# Minibinder design against a Mor transcription activator domain-containing protein

The target is a Mor transcription activator domain-containing protein from Lewinellaceae.

Target sequence: MSDYRKHLVDQFENFLAEEYQQYCSRHETPESLQGIITYIVDRNLIPEMNIKKYTILKEFGPVYEGNNHHKTSAVEVLADRYNLSKRTIWGIIKYYSAQADK

Starting minibinder: GDDDDDDDDDDDDEEIIEAIAALMEEEFEELIKNDDDDEGIVEVLPKVIRFLEKRKPSPKVFRAFFRFFLRFLAEYYMSRG

Predicted structure:
Amino acid sequence: MSDYRKHLVDQFENFLAEEYQQYCSRHETPESLQGIITYIVDRNLIPEMNIKKYTILKEFGPVYEGNNHHKTSAVEVLADRYNLSKRTIWGIIKYYSAQADK
Amino acid sequence: GDDDDDDDDDDDDEEIIEAIAALMEEEFEELIKNDDDDEGIVEVLPKVIRFLEKRKPSPKVFRAFFRFFLRFLAEYYMSRG
């Protein structure tokens, strides 16, 4: 890793970590795992699509069961919930099925 | 502050912090190998949650986790450029 890249990483870490501590102090809330996760999401530190993919994959089972085990109905629910096309939902679910053999 | 009670949270916290650092280093290596999808970035969070749910971490642990995660993100994105 180059010296420039290491310096950039160190500065990024220090500034954001310090900002979160100041945010918690200003709002008189303790630092917590949930607060960190919320802060990460609010600052868009993780691409929204990655969050949607993960969440869709975790929700598919329960939604599928809640819709009489009809995959098409579950896909429709998830597409509407996350404002994505049914094709995109199917693509995400098919990817998960391929990884289930690990 | 003055902390002369029987609280040893610094010792327990340090062990937890080392475990989180090791977990995140392992996840980073897997993420770099599997350059198909950025889902691995998100998967660190529930793994940390699962690790912590059986322990009593203090805010110091959460602060350390956040610093590791920020470094993780920065190194990942910079390695892709």

All structures and effects on binding here are computational predictions, not measurements.

## Round 1: P46A/E75L

For binding to the target, P46A/E75L is predicted to be beneficial. Both positions keep their partners: Ala46 in the binder's helix 2 rests on target Tyr54, and Leu75 in helix 3 on target Val9. Alanine probably suits the helix better than proline, and leucine is a more natural neighbor for valine than a charged glutamate, though either could account for the gain. The pair becomes the current lead.

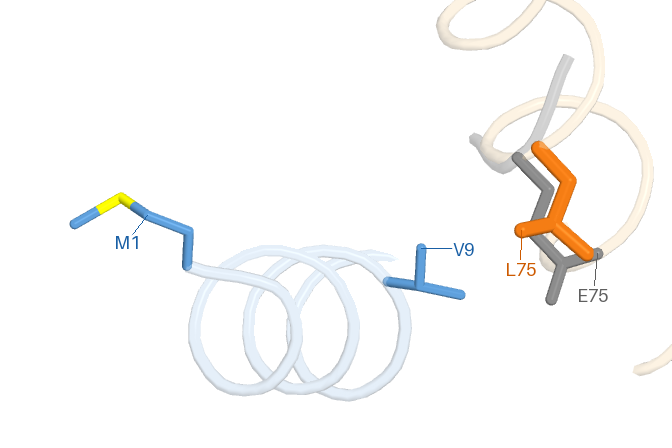
E75L beside target Met1 and Val9, with the old side chain in gray, the new one in orange and target residues in blue. These views use one predicted model apiece and draw its polar contacts as dashes; the discussion ignores those that don't recur across predictions.

## Round 2: E39V/F62L

The computed effect of E39V/F62L on binding is favorable. In helix 2, Glu39 lies against only target Tyr54, whereas Val39 also meets Lys53, Leu57 and Tyr96. In helix 3, Leu62 retains the phenylalanine's contacts with target Ser32 and Leu33 and adds Ile36. Compact nonpolar side chains may settle more closely into these patches. Both mutations carry forward.

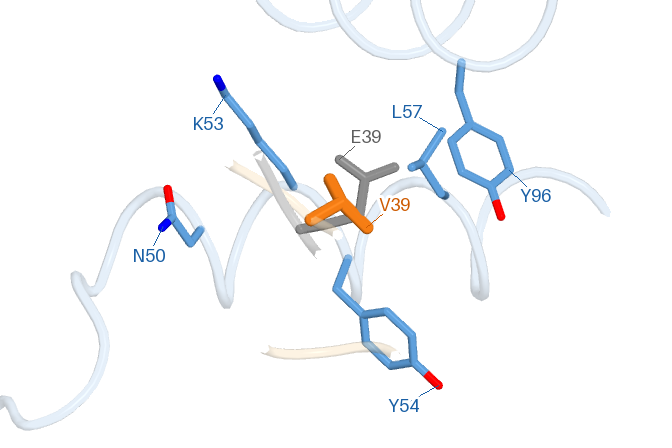
E39V with target Asn50, Lys53, Tyr54, Leu57 and Tyr96.

## Round 3: I49V/F66L/M78L

Carrying I49V/F66L/M78L, the binder is expected to attach more firmly. Val49 in helix 2 still touches target Leu33 and Ile37. In helix 3, Leu66 keeps target Ala17, Tyr20 and Ile36 but gives up Tyr39 and Ile40. Leu78 keeps target Leu8 and a backbone hydrogen bond to Arg5, while shedding the methionine's packing against Arg5 and Val9. Although binder Leu62 gains target Glu31, the contacts do not readily explain the improvement. All three mutations join the current lead.

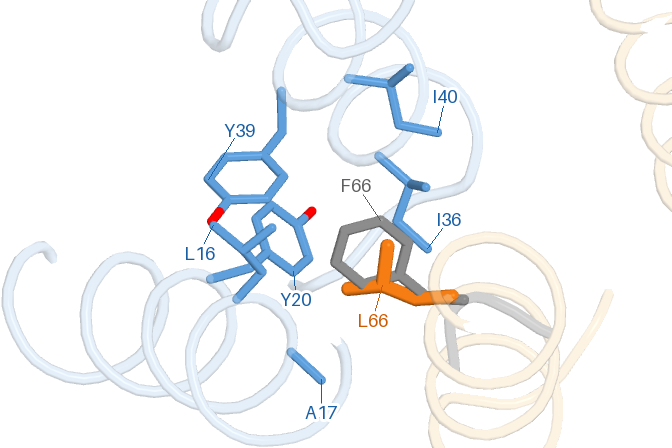
F66L among target Ala17, Tyr20, Ile36, Tyr39 and Ile40.

## Round 4: V39I/I41L

With V39I/I41L, the design is modelled to bind about as tightly as the current lead. Ile39 stays on target Lys53 and Tyr54 but loses Leu57, and Leu41, also in helix 2, lacks the isoleucine's steady contact with target Ile46. These conservative swaps seem tolerated together, but neither is kept.

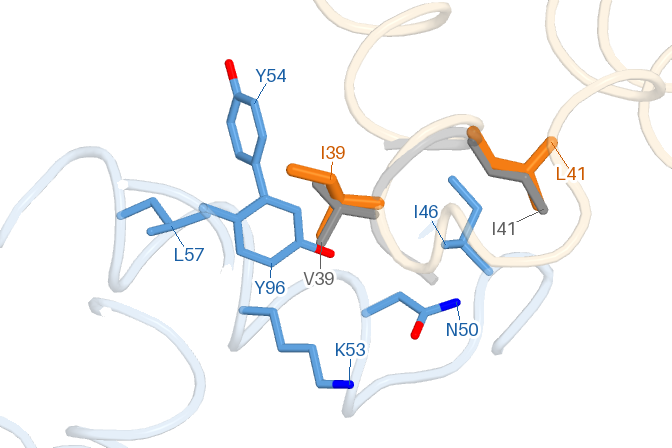
V39I/I41L near target Ile46, Lys53, Tyr54 and Leu57.

## Round 5: L45V/L62V

Modelling L45V/L62V suggests poorer binding. Binder position 45, in helix 2, only grazes the target with either side chain. Val62 keeps target Glu31, Ser32 and Ile36 but no longer reaches Leu33. Shorter side chains with less preference for helices may loosen the fit, despite new contacts from binder Asp38 to target Asn50 and binder Leu73 to target Ile40. The current lead stands.

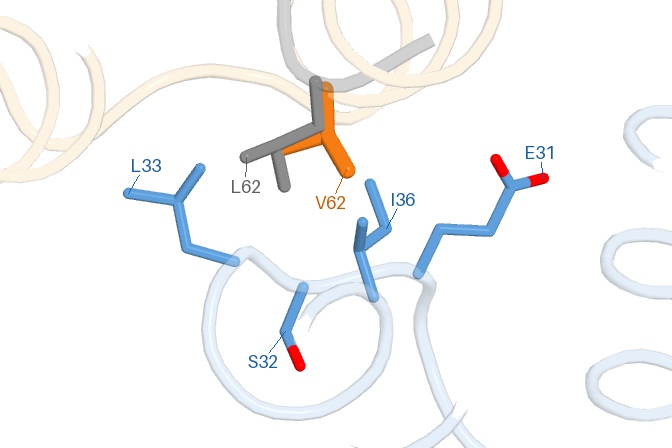
L62V with target Glu31, Ser32, Leu33 and Ile36.

## Round 6: I41V/F65H

The predicted interface with I41V/F65H is likely on a par with that of the current lead. Val41 still reaches target Ile46. In helix 3, His65 preserves the phenylalanine's contact with target Ile36 but loses Leu33. A smaller, more polar ring appears acceptable in this pairing, though neither mutation is adopted.

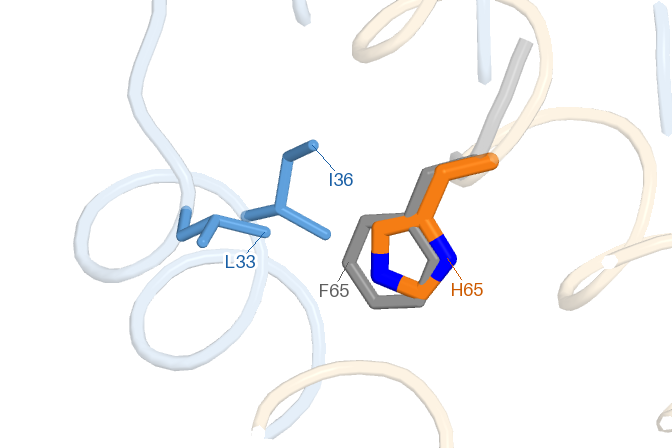
F65H beside target Leu33 and Ile36.

## Round 7: K47R/P59S

For predicted binding, K47R/P59S is inconsequential. Position 47 in helix 2 stays positively charged and has no stable target partner, while position 59 in helix 3 just brushes target Glu31 before and after. Such marginal involvement may explain the result. The current lead is unchanged.

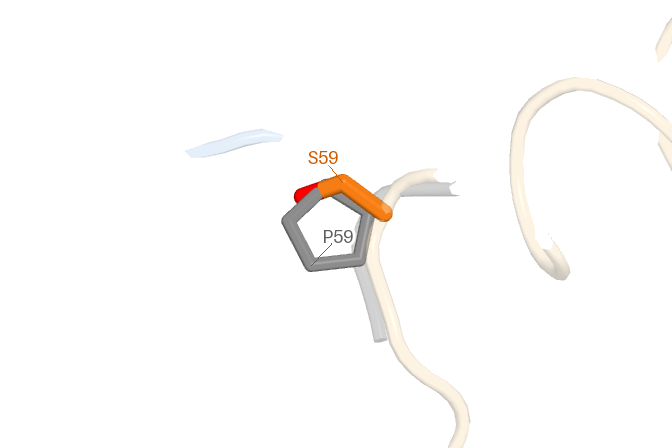
P59S, with no target residue near enough to be drawn.

## Round 8: E43D/P59V/L70A

The computed effect of E43D/P59V/L70A is essentially neutral. The shorter Asp43 in helix 2 largely withdraws from target Tyr54, Val59 still skims target Glu31, and binder Leu62 loses that glutamate. Ala70 in helix 3 keeps target Phe12, Glu13 and Leu16, dropping only Ala17, so the helix may lie close enough for a methyl group to serve. The mutations are set aside.

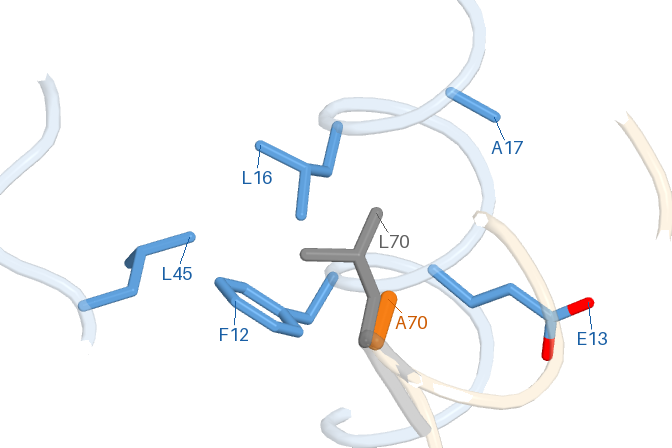
L70A among target Phe12, Glu13, Leu16, Ala17 and Leu45.

## Round 9: L52H/L78V

Carrying L52H/L78V, the binder is expected to attach less firmly. His52 in helix 2 still meets target Leu33, but puts a polar ring against a nonpolar side chain. Val78 lies against target Arg5 without the backbone hydrogen bond and loses target Leu8. Binder Leu62 also leaves target Glu31. Either mutation could be responsible, and both are dropped.

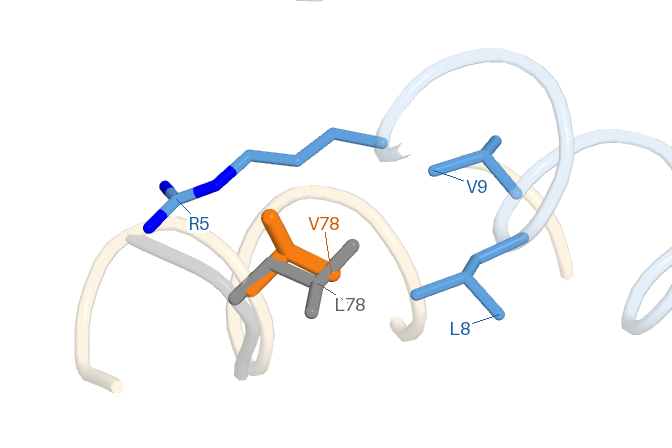
L78V near target Arg5, Leu8 and Val9.

## Round 10: F65L/L78R

With F65L/L78R, the design is modelled as a far looser binder than the current lead. Leu65 scarcely reaches target Leu33 and Ile36. Arg78 loses target Leu8 and the hydrogen bond to Arg5, merely grazing Met1; a positive charge may be unwelcome beside that arginine and leucine. Binder Arg67 also loses its salt bridge to target Glu13, and binder Arg63 its packing against target Glu31. New contacts elsewhere with target Ile40 and Leu45 evidently do not compensate, and the pair is discarded.

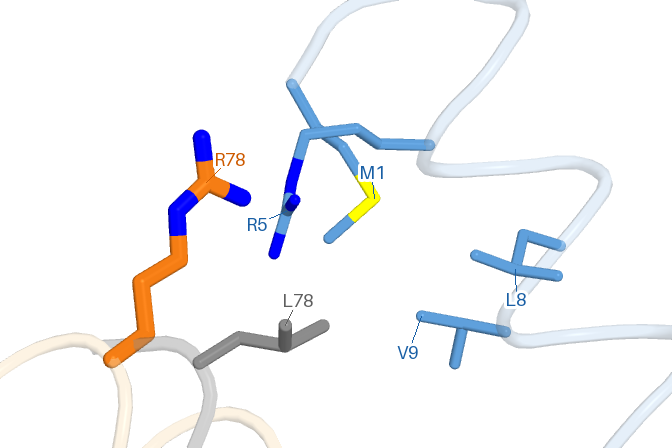
L78R with target Met1, Arg5, Leu8 and Val9.

## Round 11: I41Y/L73M

Modelling I41Y/L73M points to weaker binding. Tyr41 keeps target Ile46 and adds a hydrogen bond to Asn50, and binder Asp38 gains one to target Tyr96. However, Met73 in helix 3 retains little of the leucine's contact with target Leu45, and binder Val42 loses target Ile51. The lost nonpolar packing may outweigh the new hydrogen bonds. Neither mutation is kept.

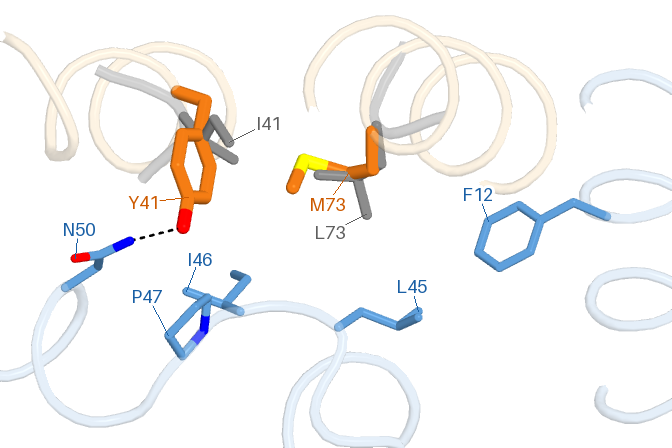
I41Y/L73M near target Phe12, Leu45, Ile46 and Asn50.

## Round 12: A74F/L75M

The predicted interface with A74F/L75M is likely much worse than that of the current lead. Phe74 in helix 3 adds target Leu8 to the alanine's partners, Val9 and Phe12. Meanwhile, Met75 loses target Met1 and only brushes Val9, and binder Leu70 comes off target Phe12. The bulky ring may wedge apart closely set helices, although it is not tested alone. The current lead stays.

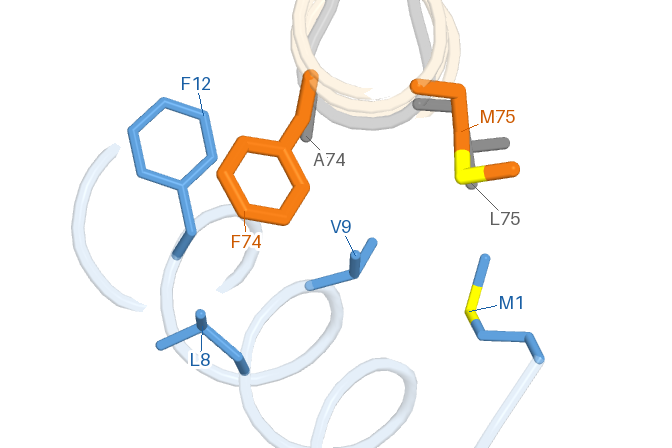
A74F/L75M with target Met1, Leu8, Val9 and Phe12.

## Round 13: L73M/L78R

For binding to the target, L73M/L78R is predicted to be very harmful. Met73 only skims target Leu45 and Ile46, and Arg78 has no steady partner. Binder Ile41, Leu66 and Arg67 also lose their packing against target Ile46, Ala17 and Glu13, respectively. This steep decline shares L78R with round 10, which casts suspicion on the arginine without isolating it. Both mutations are rejected.

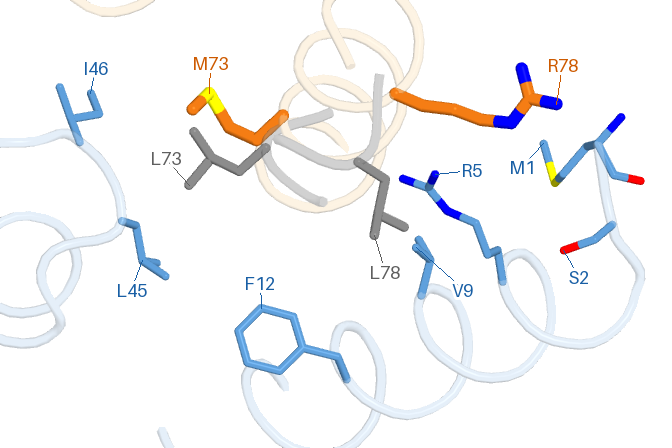
L73M/L78R near target Met1, Arg5, Phe12, Leu45 and Ile46.

## Round 14: D37G/L73F

The computed effect of D37G/L73F is unfavorable. Loop residue Asp37 has no steady target contact, and Gly37 only grazes target Asn50. Phe73 keeps target Leu45 and adds Phe12, but binder Phe69 loses target Ile46, and binder Tyr77 loses its hydrogen bond to the backbone of target Leu45. The larger ring may displace its neighbors, or glycine may slacken the loop. Neither carries forward.

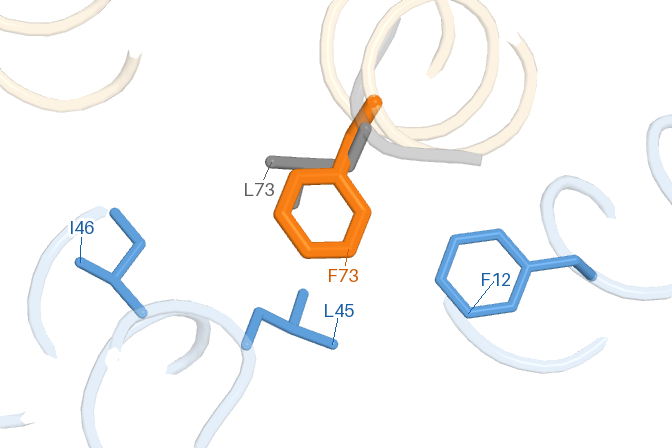
L73F beside target Phe12, Leu45 and Ile46.

## Round 15: R50K/R63N/R71L

Carrying R50K/R63N/R71L, the binder is expected to hold the target less firmly. Lys50 in helix 2 gives up a faint contact with target Tyr54. In helix 3, Asn63 hydrogen-bonds to target Gln21 but forfeits the salt bridge to Glu31, and Leu71 loses the bridges to target Asp10 and Glu13. Removing positive charges opposite these acidic residues is a plausible cause. The current lead keeps its arginines.

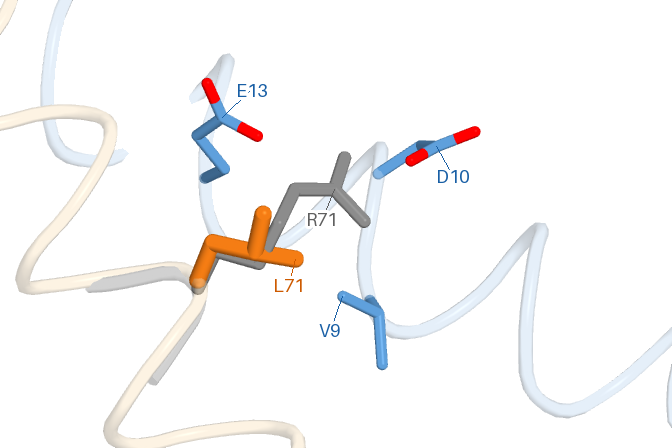
R71L with target Val9, Asp10 and Glu13.

## Round 16: A46T/L62V/R63M

With A46T/L62V/R63M, modelled binding is about as tight as the current lead's. Thr46 adds a hydrogen bond to target Tyr54, and Val62 keeps all the leucine's target partners, including Leu33, unlike in round 5. Met63 loses the salt bridge but lies along target Ala17, Tyr20, Gln21 and Glu31, while binder Leu66 trades target Ala17 for Ile40. The added contacts may offset the lost charge pair. None of these mutations is adopted.

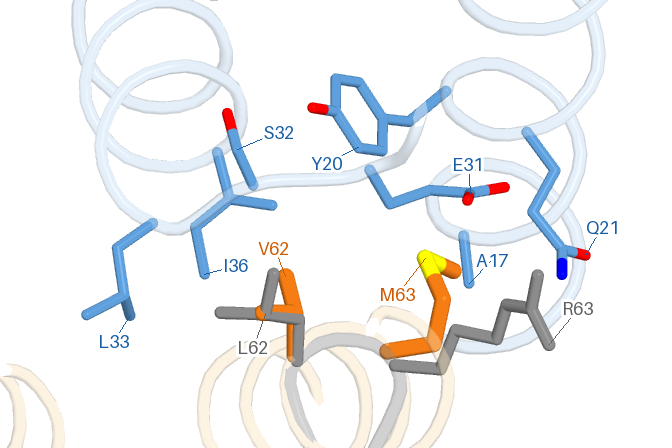
L62V/R63M among target Ala17, Tyr20, Gln21, Glu31, Leu33 and Ile36.

## Round 17: P59T/G81Q

Modelling P59T/G81Q suggests better binding. Thr59, like the proline, only brushes target Glu31, and binder Leu62 loses its contact there. Gln81, at the binder's C-terminus, gains a glancing contact with target Arg5. These small shifts do not explain the gain, and proline removal alone is a doubtful cause, since rounds 7 and 8 also remove it. Both mutations are kept.

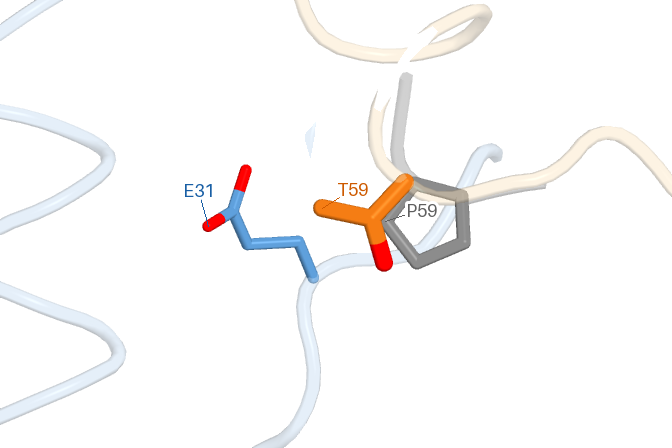
P59T beside target Glu31.

## The final design: E39V/P46A/I49V/P59T/F62L/F66L/E75L/M78L/G81Q

The best design combines the mutations of rounds 1, 2, 3 and 17. It is predicted to bind far better than the starting design, and its interface is modelled with confidence.

Final sequence: GDDDDDDDDDDDDEEIIEAIAALMEEEFEELIKNDDDDVGIVEVLAKVVRFLEKRKPSTKVLRAFLRFFLRFLALYYLSRQ

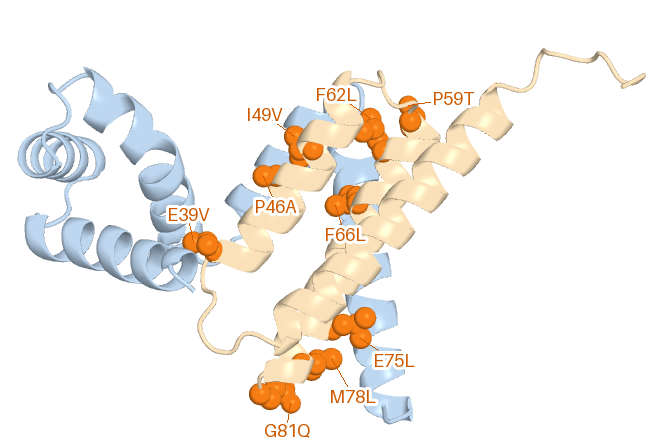
The final complex, with the target in pale blue, the binder in pale orange and side chains that differ from the start as orange spheres.

## What this target wants from a binder

The predictions favor two helices presenting mostly small and medium nonpolar side chains, although mutations are always tested in groups, so individual preferences are inferences. On binder helix 2, Val39, Val42 and Ala46 gather around target Tyr54, Ile41 meets target Ile46, and Val49 and Leu52 cover target Leu33. On helix 3, Leu62, Phe65 and Leu66 surround target Ile36, and Phe69 spans target Ile40 and Ile46.

The end of helix 3 appears least forgiving. The favored arrangement has Leu73 on target Leu45, Tyr77 hydrogen-bonded to that residue's backbone, a small Ala74 against target Val9 and Phe12, Leu75 on target Met1 and Val9, and Leu78 on target Leu8 with a backbone hydrogen bond to Arg5. Alongside this face, binder Arg67 and Arg71 pair with the target's acidic Asp10, Glu13 and Glu18. Binder Arg63 pairs with target Glu31, though methionine is tolerated there in one combination, as is alanine at binder position 70.

The predictions most strongly disfavor designs with arginine at binder position 78 or with A74F/L75M. They also count against combinations that replace Leu73 with methionine or phenylalanine, shorten Leu78, or remove Arg63 and Arg71 together. Overall, they favor a close aliphatic fit bordered by salt bridges over larger rings that add contacts while neighboring residues lose theirs.